# Mutations in a nanobody designed against small ribosomal subunit protein uS9

Target, small ribosomal subunit protein uS9: MSVQYFEGVGRRKESTARVRVMSGSGSIVVNEKPIEDFFTRLGDKEMIESVLNVLGDESRKFDVTVKVMGGGVTGQTGAVVLGLARALVKYDNTLTPLLRKGGFLTRDPRVKERKKPGLKRARKAPTYTKR

Starting nanobody (numbered sequentially along the chain): QVQLQESGGGLVQAGGSLRLSCAASGNTSNIFFMGWYRQAPGKEREFVASITNGGFTLYADSVKGRFTISRDNAKNTVYLQMNSLKPEDTAVYYCAVIIRLSAASFDFSRYWGQGTQVTVSS

In silico complex, binder last:
Amino acid sequence: MSVQYFEGVGRRKESTARVRVMSGSGSIVVNEKPIEDFFTRLGDKEMIESVLNVLGDESRKFDVTVKVMGGGVTGQTGAVVLGLARALVKYDNTLTPLLRKGGFLTRDPRVKERKKPGLKRARKAPTYTKR
Amino acid sequence: QVQLQESGGGLVQAGGSLRLSCAASGNTSNIFFMGWYRQAPGKEREFVASITNGGFTLYADSVKGRFTISRDNAKNTVYLQMNSLKPEDTAVYYCAVIIRLSAASFDFSRYWGQGTQVTVSS
């Protein structure tokens, strides 16, 4: 019998976090350790727990499991924040505005922010014109 | 670079109240998280309360119902209202700020204040 879960993936540089949210009793487990045993730097656990807090009191009814790999602790913390936020969006997409307001989701400005050197191609060959 | 200035500590009798403030200045455009940690003599620094840019708060169990965190985004200032103080709340209270370095990524830097002493006498 499998447990129903909602999965989000977060990437930060060399770190990848696969986050699953499911019915439970409020536990957060990272790489098979309680979160407080994995993320020991002050602030890291609190950043991750802040994402769940968009659920308010309902957060106590969920378990979170994380597989995180690659990079250092700072990159891993960021990857988990994003992955958890994405898992919550899959659970309930009406949370998206709250998650964005909290800064837990990236906008995707990298695609639009990247100037394409030839995008405006000021002088394409004349044959490029529309027919 | 961020500078943090705490204020509001002092001596108070058990059952009393204090309000701590922490103002952030410098390169503060993307504050992700502001909060308070405390360190009692002979103990490790521990989490007290935090508030995110979106207004979501967290509290340590030992202070829930007695402490209230809030922020003024225009002043980049976080406040900790401490009511019903107990001798075990005696500690140096440190402001913490976490800055998200880019809207496009999840890179963070942490900054700590120098601390303000809170002493609760019985």

All structures and outcomes below are computed predictions, and none has been tested experimentally.

## 1. L101V and R110K

In CDR3, Leu101 had no steady target contact, while Arg110 formed a salt bridge with target Asp44 near the like-charged Arg41. Predicted affinity rose, and the variant became the parent. Lys110 kept the salt bridge and added a hydrogen bond to the target Leu42 backbone. That bond may explain the gain, although Val101, still without steady contact, could have contributed indirectly.

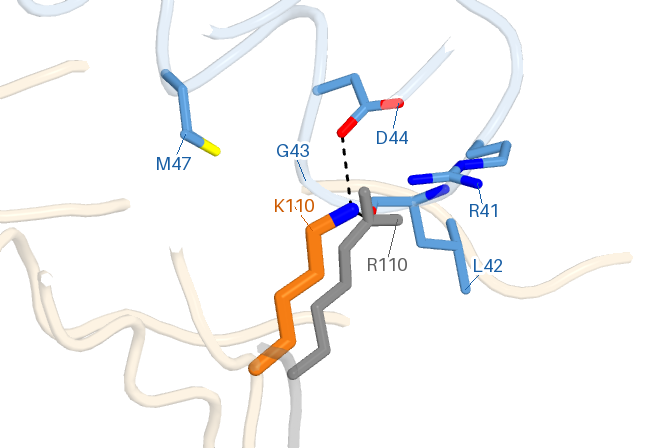
R110K beside target Arg41, Leu42 and Asp44, with the old side chain gray, the new one orange and target residues blue. Only one of the repeated predictions is pictured each time, with dashes for its possible hydrogen bonds; the description keeps to bonds found in a majority of the models.

## 2. F32W, T52L and K110E

Phe32 in CDR1 packed on target Met47 and Phe104, Thr52 in CDR2 grazed target Ser50 and Phe104, and Lys110 paired with target Asp44. The combination was predicted to weaken binding sharply. No reliable pose emerged. Glu110 would face another negative charge, and the two larger side chains may have crowded target Phe104.

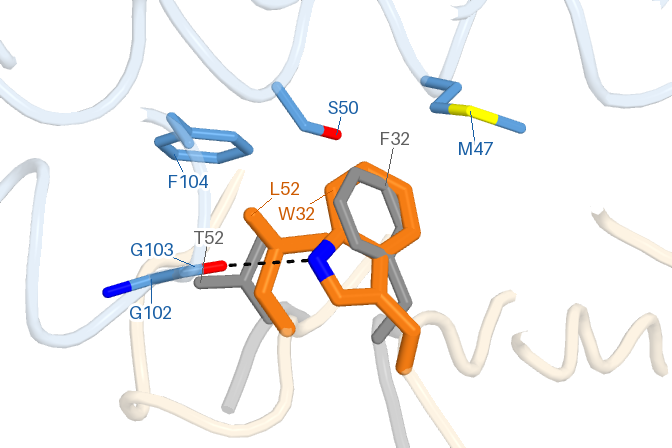
F32W and T52L near target Met47, Ser50 and Phe104.

## 3. T52V, F56H and F108I

Thr52 made only glancing contacts, Phe56 in CDR2 rested on target Val54 and Leu98, and Phe108 in CDR3 met target Met47. These mutations were expected to reduce affinity. Val52 gained packing on target Phe104 and Ile108 kept Met47, but His56 lost Leu98, and binder Phe106 lost target Leu82 and Leu105. The lost hydrophobic packing may have outweighed new contacts elsewhere.

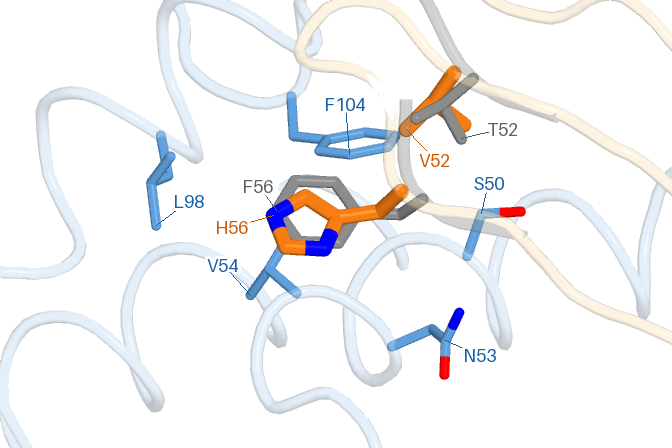
F56H and T52V with target Val54, Leu98 and Phe104.

## 4. F32Y, N53G and I98R

Binder Phe32 and Ile98 (CDR3) both packed on target Met47, while binder Asn53 (CDR2) only brushed target Lys101. Predicted affinity fell steeply. The complex could not be modelled with confidence, perhaps because a hydroxyl and a charge had entered a nonpolar contact.

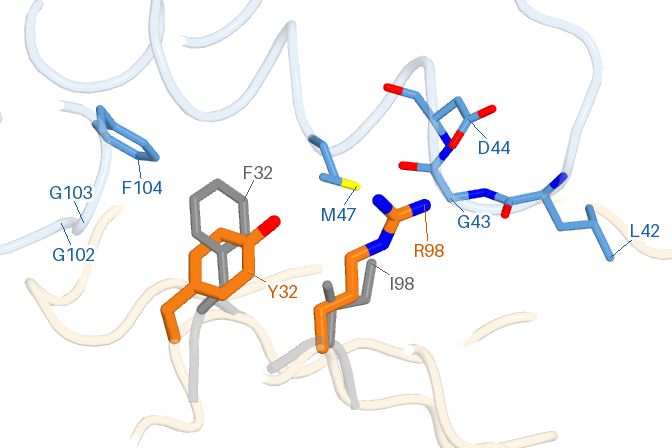
F32Y and I98R, superposed on the parent pose, near target Asp44, Met47 and Phe104.

## 5. F32M, L58F and D107G

Phe32 lay against target Met47 and Phe104, Leu58 in CDR2 against target Glu46 and Glu49, and Asp107 in CDR3 formed a salt bridge with target Arg12. This step was expected to hurt considerably. The pose became uncertain. Glycine cannot pair with arginine and may loosen the loop, but its effect was not isolated.

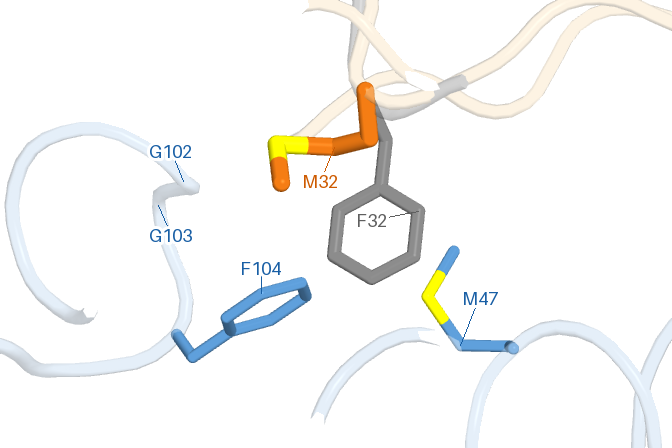
F32M beside target Met47, Gly103 and Phe104.

## 6. F33G, F56L and L58F

Phe33 in CDR1 covered target Glu46 and Met47, Phe56 touched target Val54 and Leu98, and Leu58 touched target Glu46 and Glu49. The variant was predicted to bind much more weakly. Its pose shifted: Gly33 had no steady contact, Leu56 moved to target Leu52, Asn53 and Gly56, and Phe58 retained only Glu49. Hydrogen bonds from binder Tyr37 to target Gly43 and from binder Thr57 to target Asn53 also disappeared. The rings at 33 and 56 may have helped hold the nanobody in register.

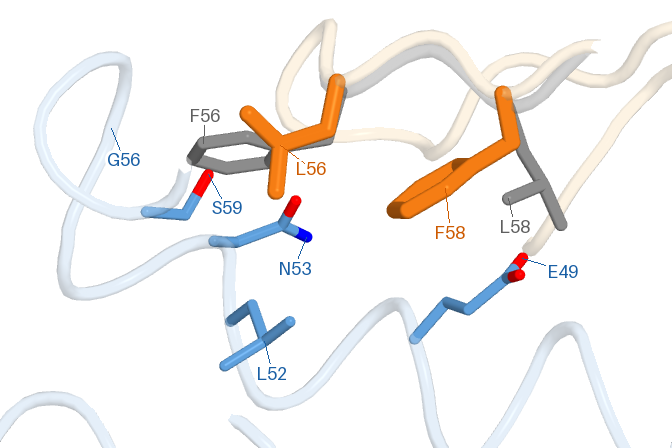
F56L and L58F near target Glu49, Leu52 and Asn53, with the parent superposed on the variant's pose.

## 7. F32L and F56W

Phe32 contacted target Met47 and Phe104, and Phe56 spanned two target helices at Val54 and Leu98. The pair was expected to enhance affinity and was carried forward. Leu32 kept both contacts and added target Gly103. Trp56 extended its packing to target Asn53, Leu99, Gly102 and Phe104 and hydrogen-bonded to the target Ser50 backbone. Nearby, binder Thr52 settled on target Phe104, and binder Asn53 bonded to the target Lys101 backbone. The indole probably filled this largely hydrophobic site better while supplying a hydrogen bond donor, though Leu32 may share the credit.

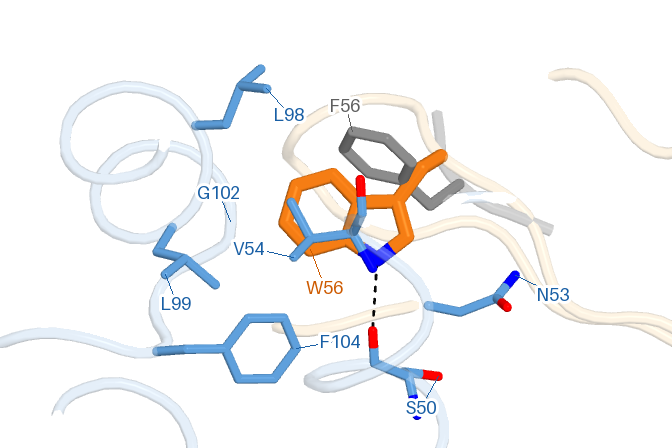
F56W among target Ser50, Val54, Leu98, Leu99 and Phe104.

## 8. N53L and K110Y

Binder Asn53 bonded to the target Lys101 backbone and packed on Gly102. Lys110 engaged target Leu42, Gly43 and Asp44, with Arg41 again close by. Predicted affinity fell. Leu53, whose side chain cannot hydrogen-bond, barely reached its former partners. Tyr110 kept Gly43 and replaced the Asp44 salt bridge with a hydrogen bond, while binder Leu58 lost target Glu49 and Asn53. Either mutation could have been responsible.

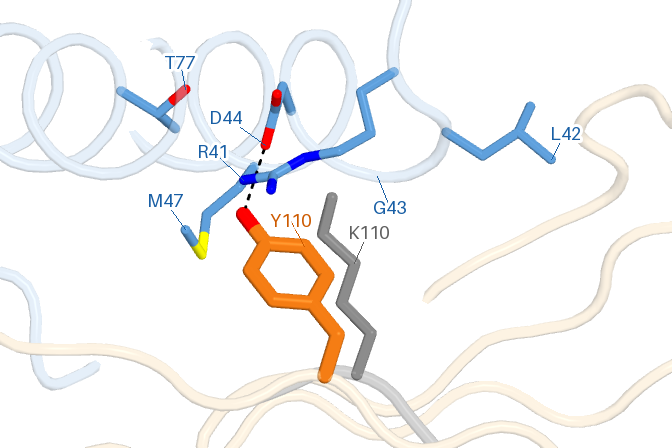
K110Y beside target Arg41, Gly43 and Asp44.

## 9. F33Y and W56H

Phe33 packed on target Glu46 and Met47, and Trp56 occupied the site around target Val54, Leu98 and Phe104. Together the mutations were predicted to weaken binding greatly. Tyr33 and binder Leu32 both lost target Met47, and His56 contacted only target Asn53. As in step 3, histidine seemed too small and polar to bridge the helices.

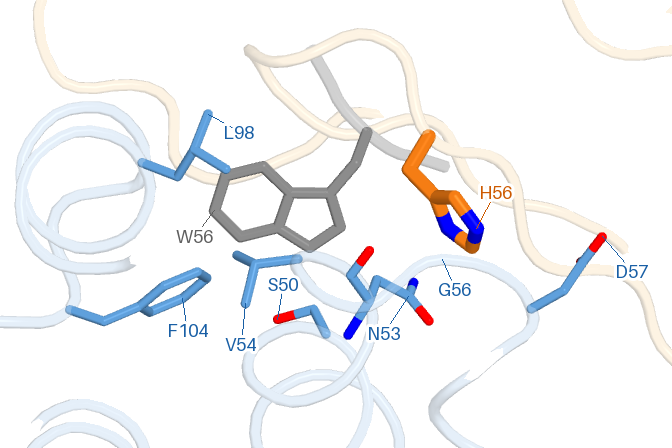
W56H with target Asn53, Val54, Leu98 and Phe104.

## 10. F33Y, N53S and L58P

Phe33 and Leu58 lay along the target helix running through Glu46 to Asn53, while binder Asn53 held the target Lys101 backbone. A large drop in predicted affinity followed. No dependable pose was found. Proline may have distorted the binder's strand, and serine may have been too short to reach Lys101.

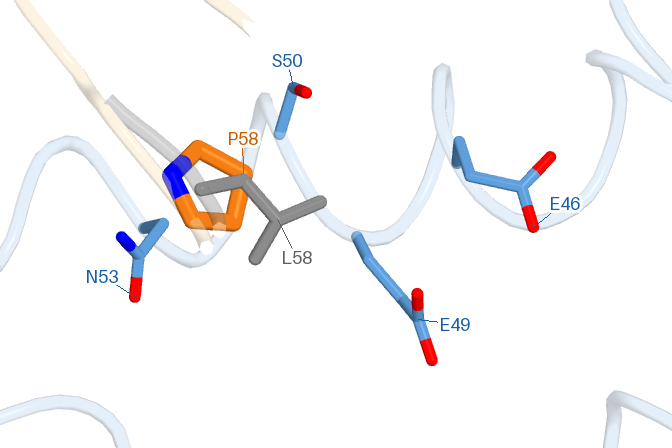
L58P, superposed on the parent pose, near target Glu46, Glu49 and Asn53.

## 11. F33P and T52D

Phe33 rested on target Glu46 and Met47, and Thr52 on target Phe104. The pair was expected to hurt badly. The nanobody could not be placed confidently, plausibly because proline removed an aromatic surface and aspartate put a charge against a nonpolar ring.

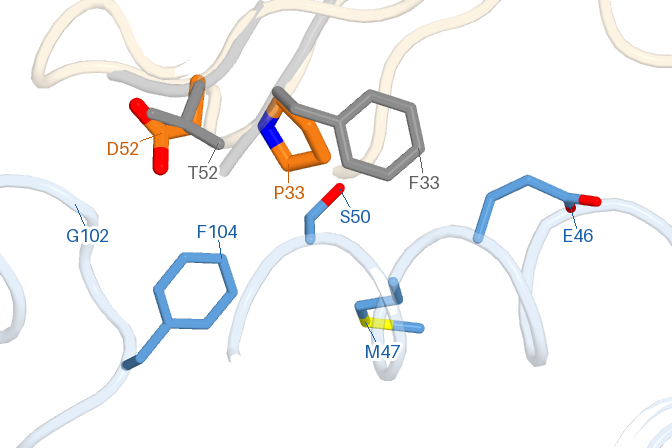
F33P and T52D, superposed on the parent pose, near target Glu46, Met47 and Phe104.

## 12. L58I and F106L

Leu58 touched target Glu46, Glu49 and Asn53. Phe106 in CDR3 sat between a target helix (Gly78, Val81, Leu82) and loop (Phe104, Leu105, Thr106). Though conservative, the mutations were expected to reduce affinity markedly. The binding mode was left unresolved. Leucine may have underfilled the Phe106 site, or the β-branched Ile58 may have fitted poorly.

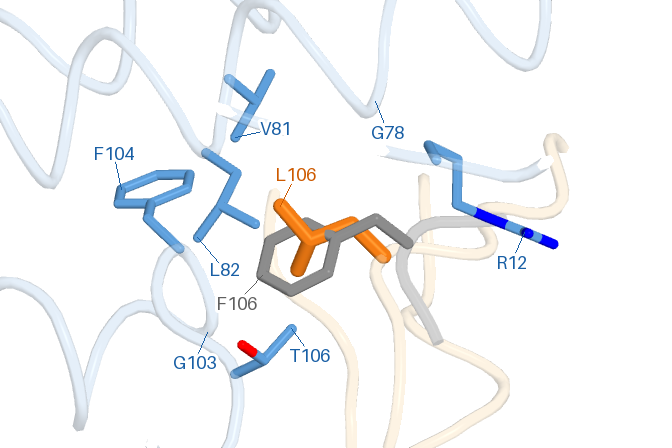
F106L among target Gly78, Val81, Leu82 and Phe104.

## 13. L32M and F106K

Leu32 packed on target Met47, Gly103 and Phe104, and Phe106 nestled against target Val81, Leu82 and Phe104. Predicted affinity dropped sharply. No convincing complex formed in the model. Lys106 would bring a charge into a hydrophobic site, probably a greater disturbance than Met32.

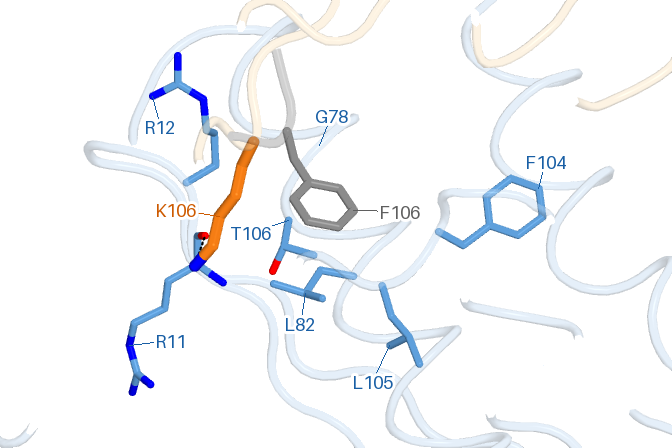
F106K near target Arg12, Leu82 and Phe104.

## 14. L32W and R100H

Leu32 lay between target Met47 and Phe104, and Arg100 in CDR3 hydrogen-bonded to the backbone of target Gly103 and Leu105. This step was predicted to weaken binding severely. The pose was again unreliable. Tryptophan may have been too bulky, as in step 2, and histidine too short to reach the loop.

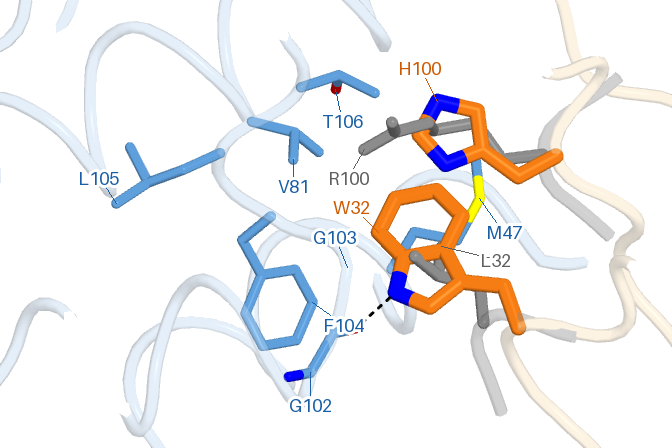
L32W and R100H beside target Met47, Gly103, Phe104 and Leu105.

## 15. G54F and D107A

Gly54 in CDR2 skimmed target Lys101 and Gly102, while Asp107 formed salt bridges with target Arg12 and Lys13. The mutations were expected to hurt substantially. Phe54 gained packing on target Leu98 and Lys101, but Ala107 scarcely touched Arg12. Binder Leu32 and Thr52 lost target Phe104, and binder Asn53 lost target Gly102. The added ring may have displaced its neighbours, compounding the loss of charge pairing.

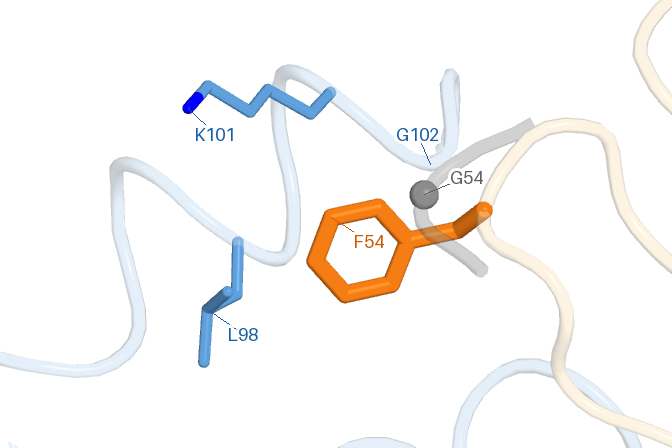
G54F with target Leu98, Lys101 and Gly102.

## 16. L32K and L58I

Leu32 contacted target Met47, Gly103 and Phe104, and Leu58 contacted target Glu46, Glu49 and Asn53. The variant had far lower predicted affinity. It yielded no trustworthy pose. A charge at the nonpolar position 32 was a likely cause, although Ile58, shared with step 12, was also suspect.

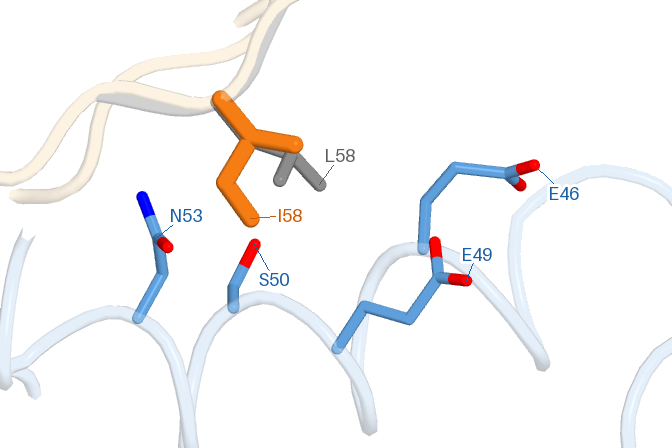
L58I, superposed on the parent pose, beside target Glu46, Glu49 and Asn53.

## 17. F33W, R100K and K110Y

Phe33 packed on target Glu46 and Met47, Arg100 bonded to the backbone of target Gly103 and Leu105, and Lys110 paired with target Asp44 near Arg41. These mutations were predicted to strengthen binding, and the variant became the parent. Trp33 lost Glu46 but kept Met47 and hydrogen-bonded to target Ser50, as binder Ser50 now did too. Lys100 retained the Gly103 bond. Tyr110 packed on target Arg41 and Gly43 and hydrogen-bonded to both Arg41 and Asp44, plausibly turning a repulsion into a useful contact. In step 8, tyrosine had not engaged Arg41, so its value may depend on the accompanying mutations.

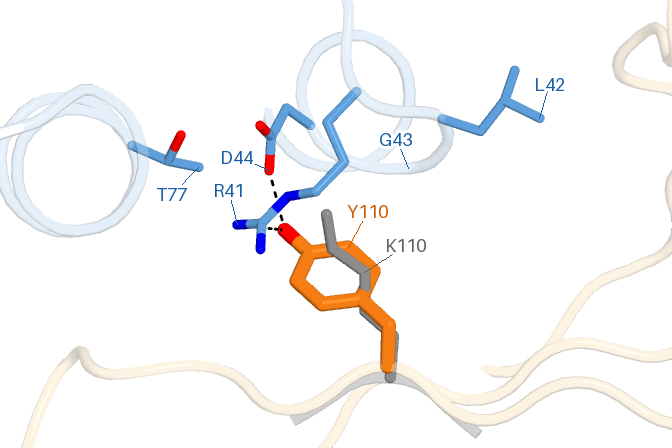
K110Y with target Arg41, Gly43 and Asp44.

## 18. L32T and K100V

Leu32 packed on target Met47 and Phe104, and Lys100 bonded to the target Gly103 backbone. Predicted affinity fell heavily. The model settled on no clear pose. Threonine offers less nonpolar surface, and valine has no side-chain donor, so both contacts were probably compromised.

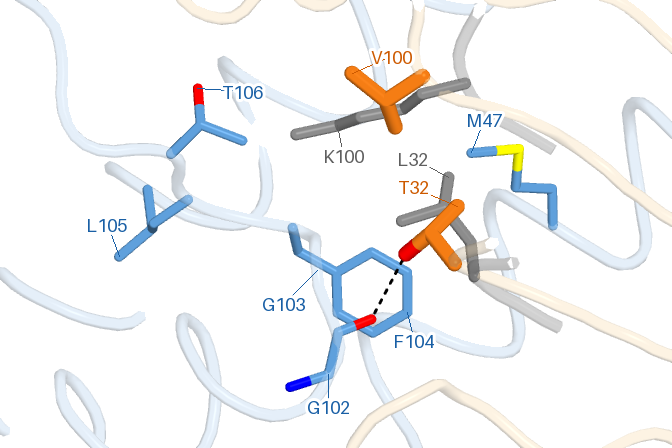
L32T and K100V near target Met47, Gly103 and Phe104.

## Final design and what the predictions favor

The best design came from step 17 and differed from the start by F32L, F33W, F56W, R100K, L101V and R110Y. Its interface was modelled confidently, and it was predicted to bind far more strongly than the starting nanobody.

Final sequence: QVQLQESGGGLVQAGGSLRLSCAASGNTSNILWMGWYRQAPGKEREFVASITNGGWTLYADSVKGRFTISRDNAKNTVYLQMNSLKPEDTAVYYCAVIIKVSAASFDFSYYWGQGTQVTVSS

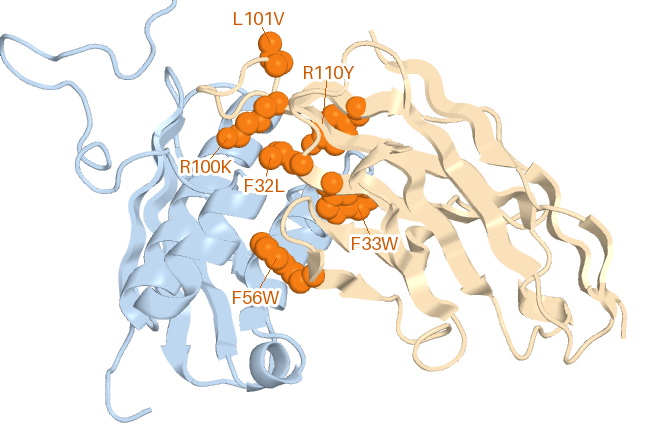
The final complex, with the target pale blue, the nanobody pale orange and side chains differing from the start as orange spheres.

Because mutations were always combined, preferences at single positions remain inferences. The predictions favored hydrophobic packing around target Met47 and Phe104, with leucine or phenylalanine at binder position 32, tryptophan or phenylalanine at 33, and Ile98 and Phe108 retained. They favored large aromatics on either side of target Phe104: Trp56 toward target Val54 and Leu98, and Phe106 toward target Val81 and Leu82. Binder Leu58 stayed on the Glu49 helix, and the unmutated framework residues Tyr37, Arg45, Phe47 and Trp112 covered target Leu42 and Glu46.

Around this core, the predictions favored matched polar groups: binder Asn53 and a long donor at 100 for the target backbone at Lys101 and Gly103, Asp107 for target Arg12, and lysine or, in the right context, tyrosine at 110 for target Asp44. They disfavored combinations that put charges into hydrophobic sites, shrank the aromatics at 33, 56 or 106, enlarged residue 32 beyond phenylalanine, introduced proline, removed Asp107 or set an acid opposite target Asp44.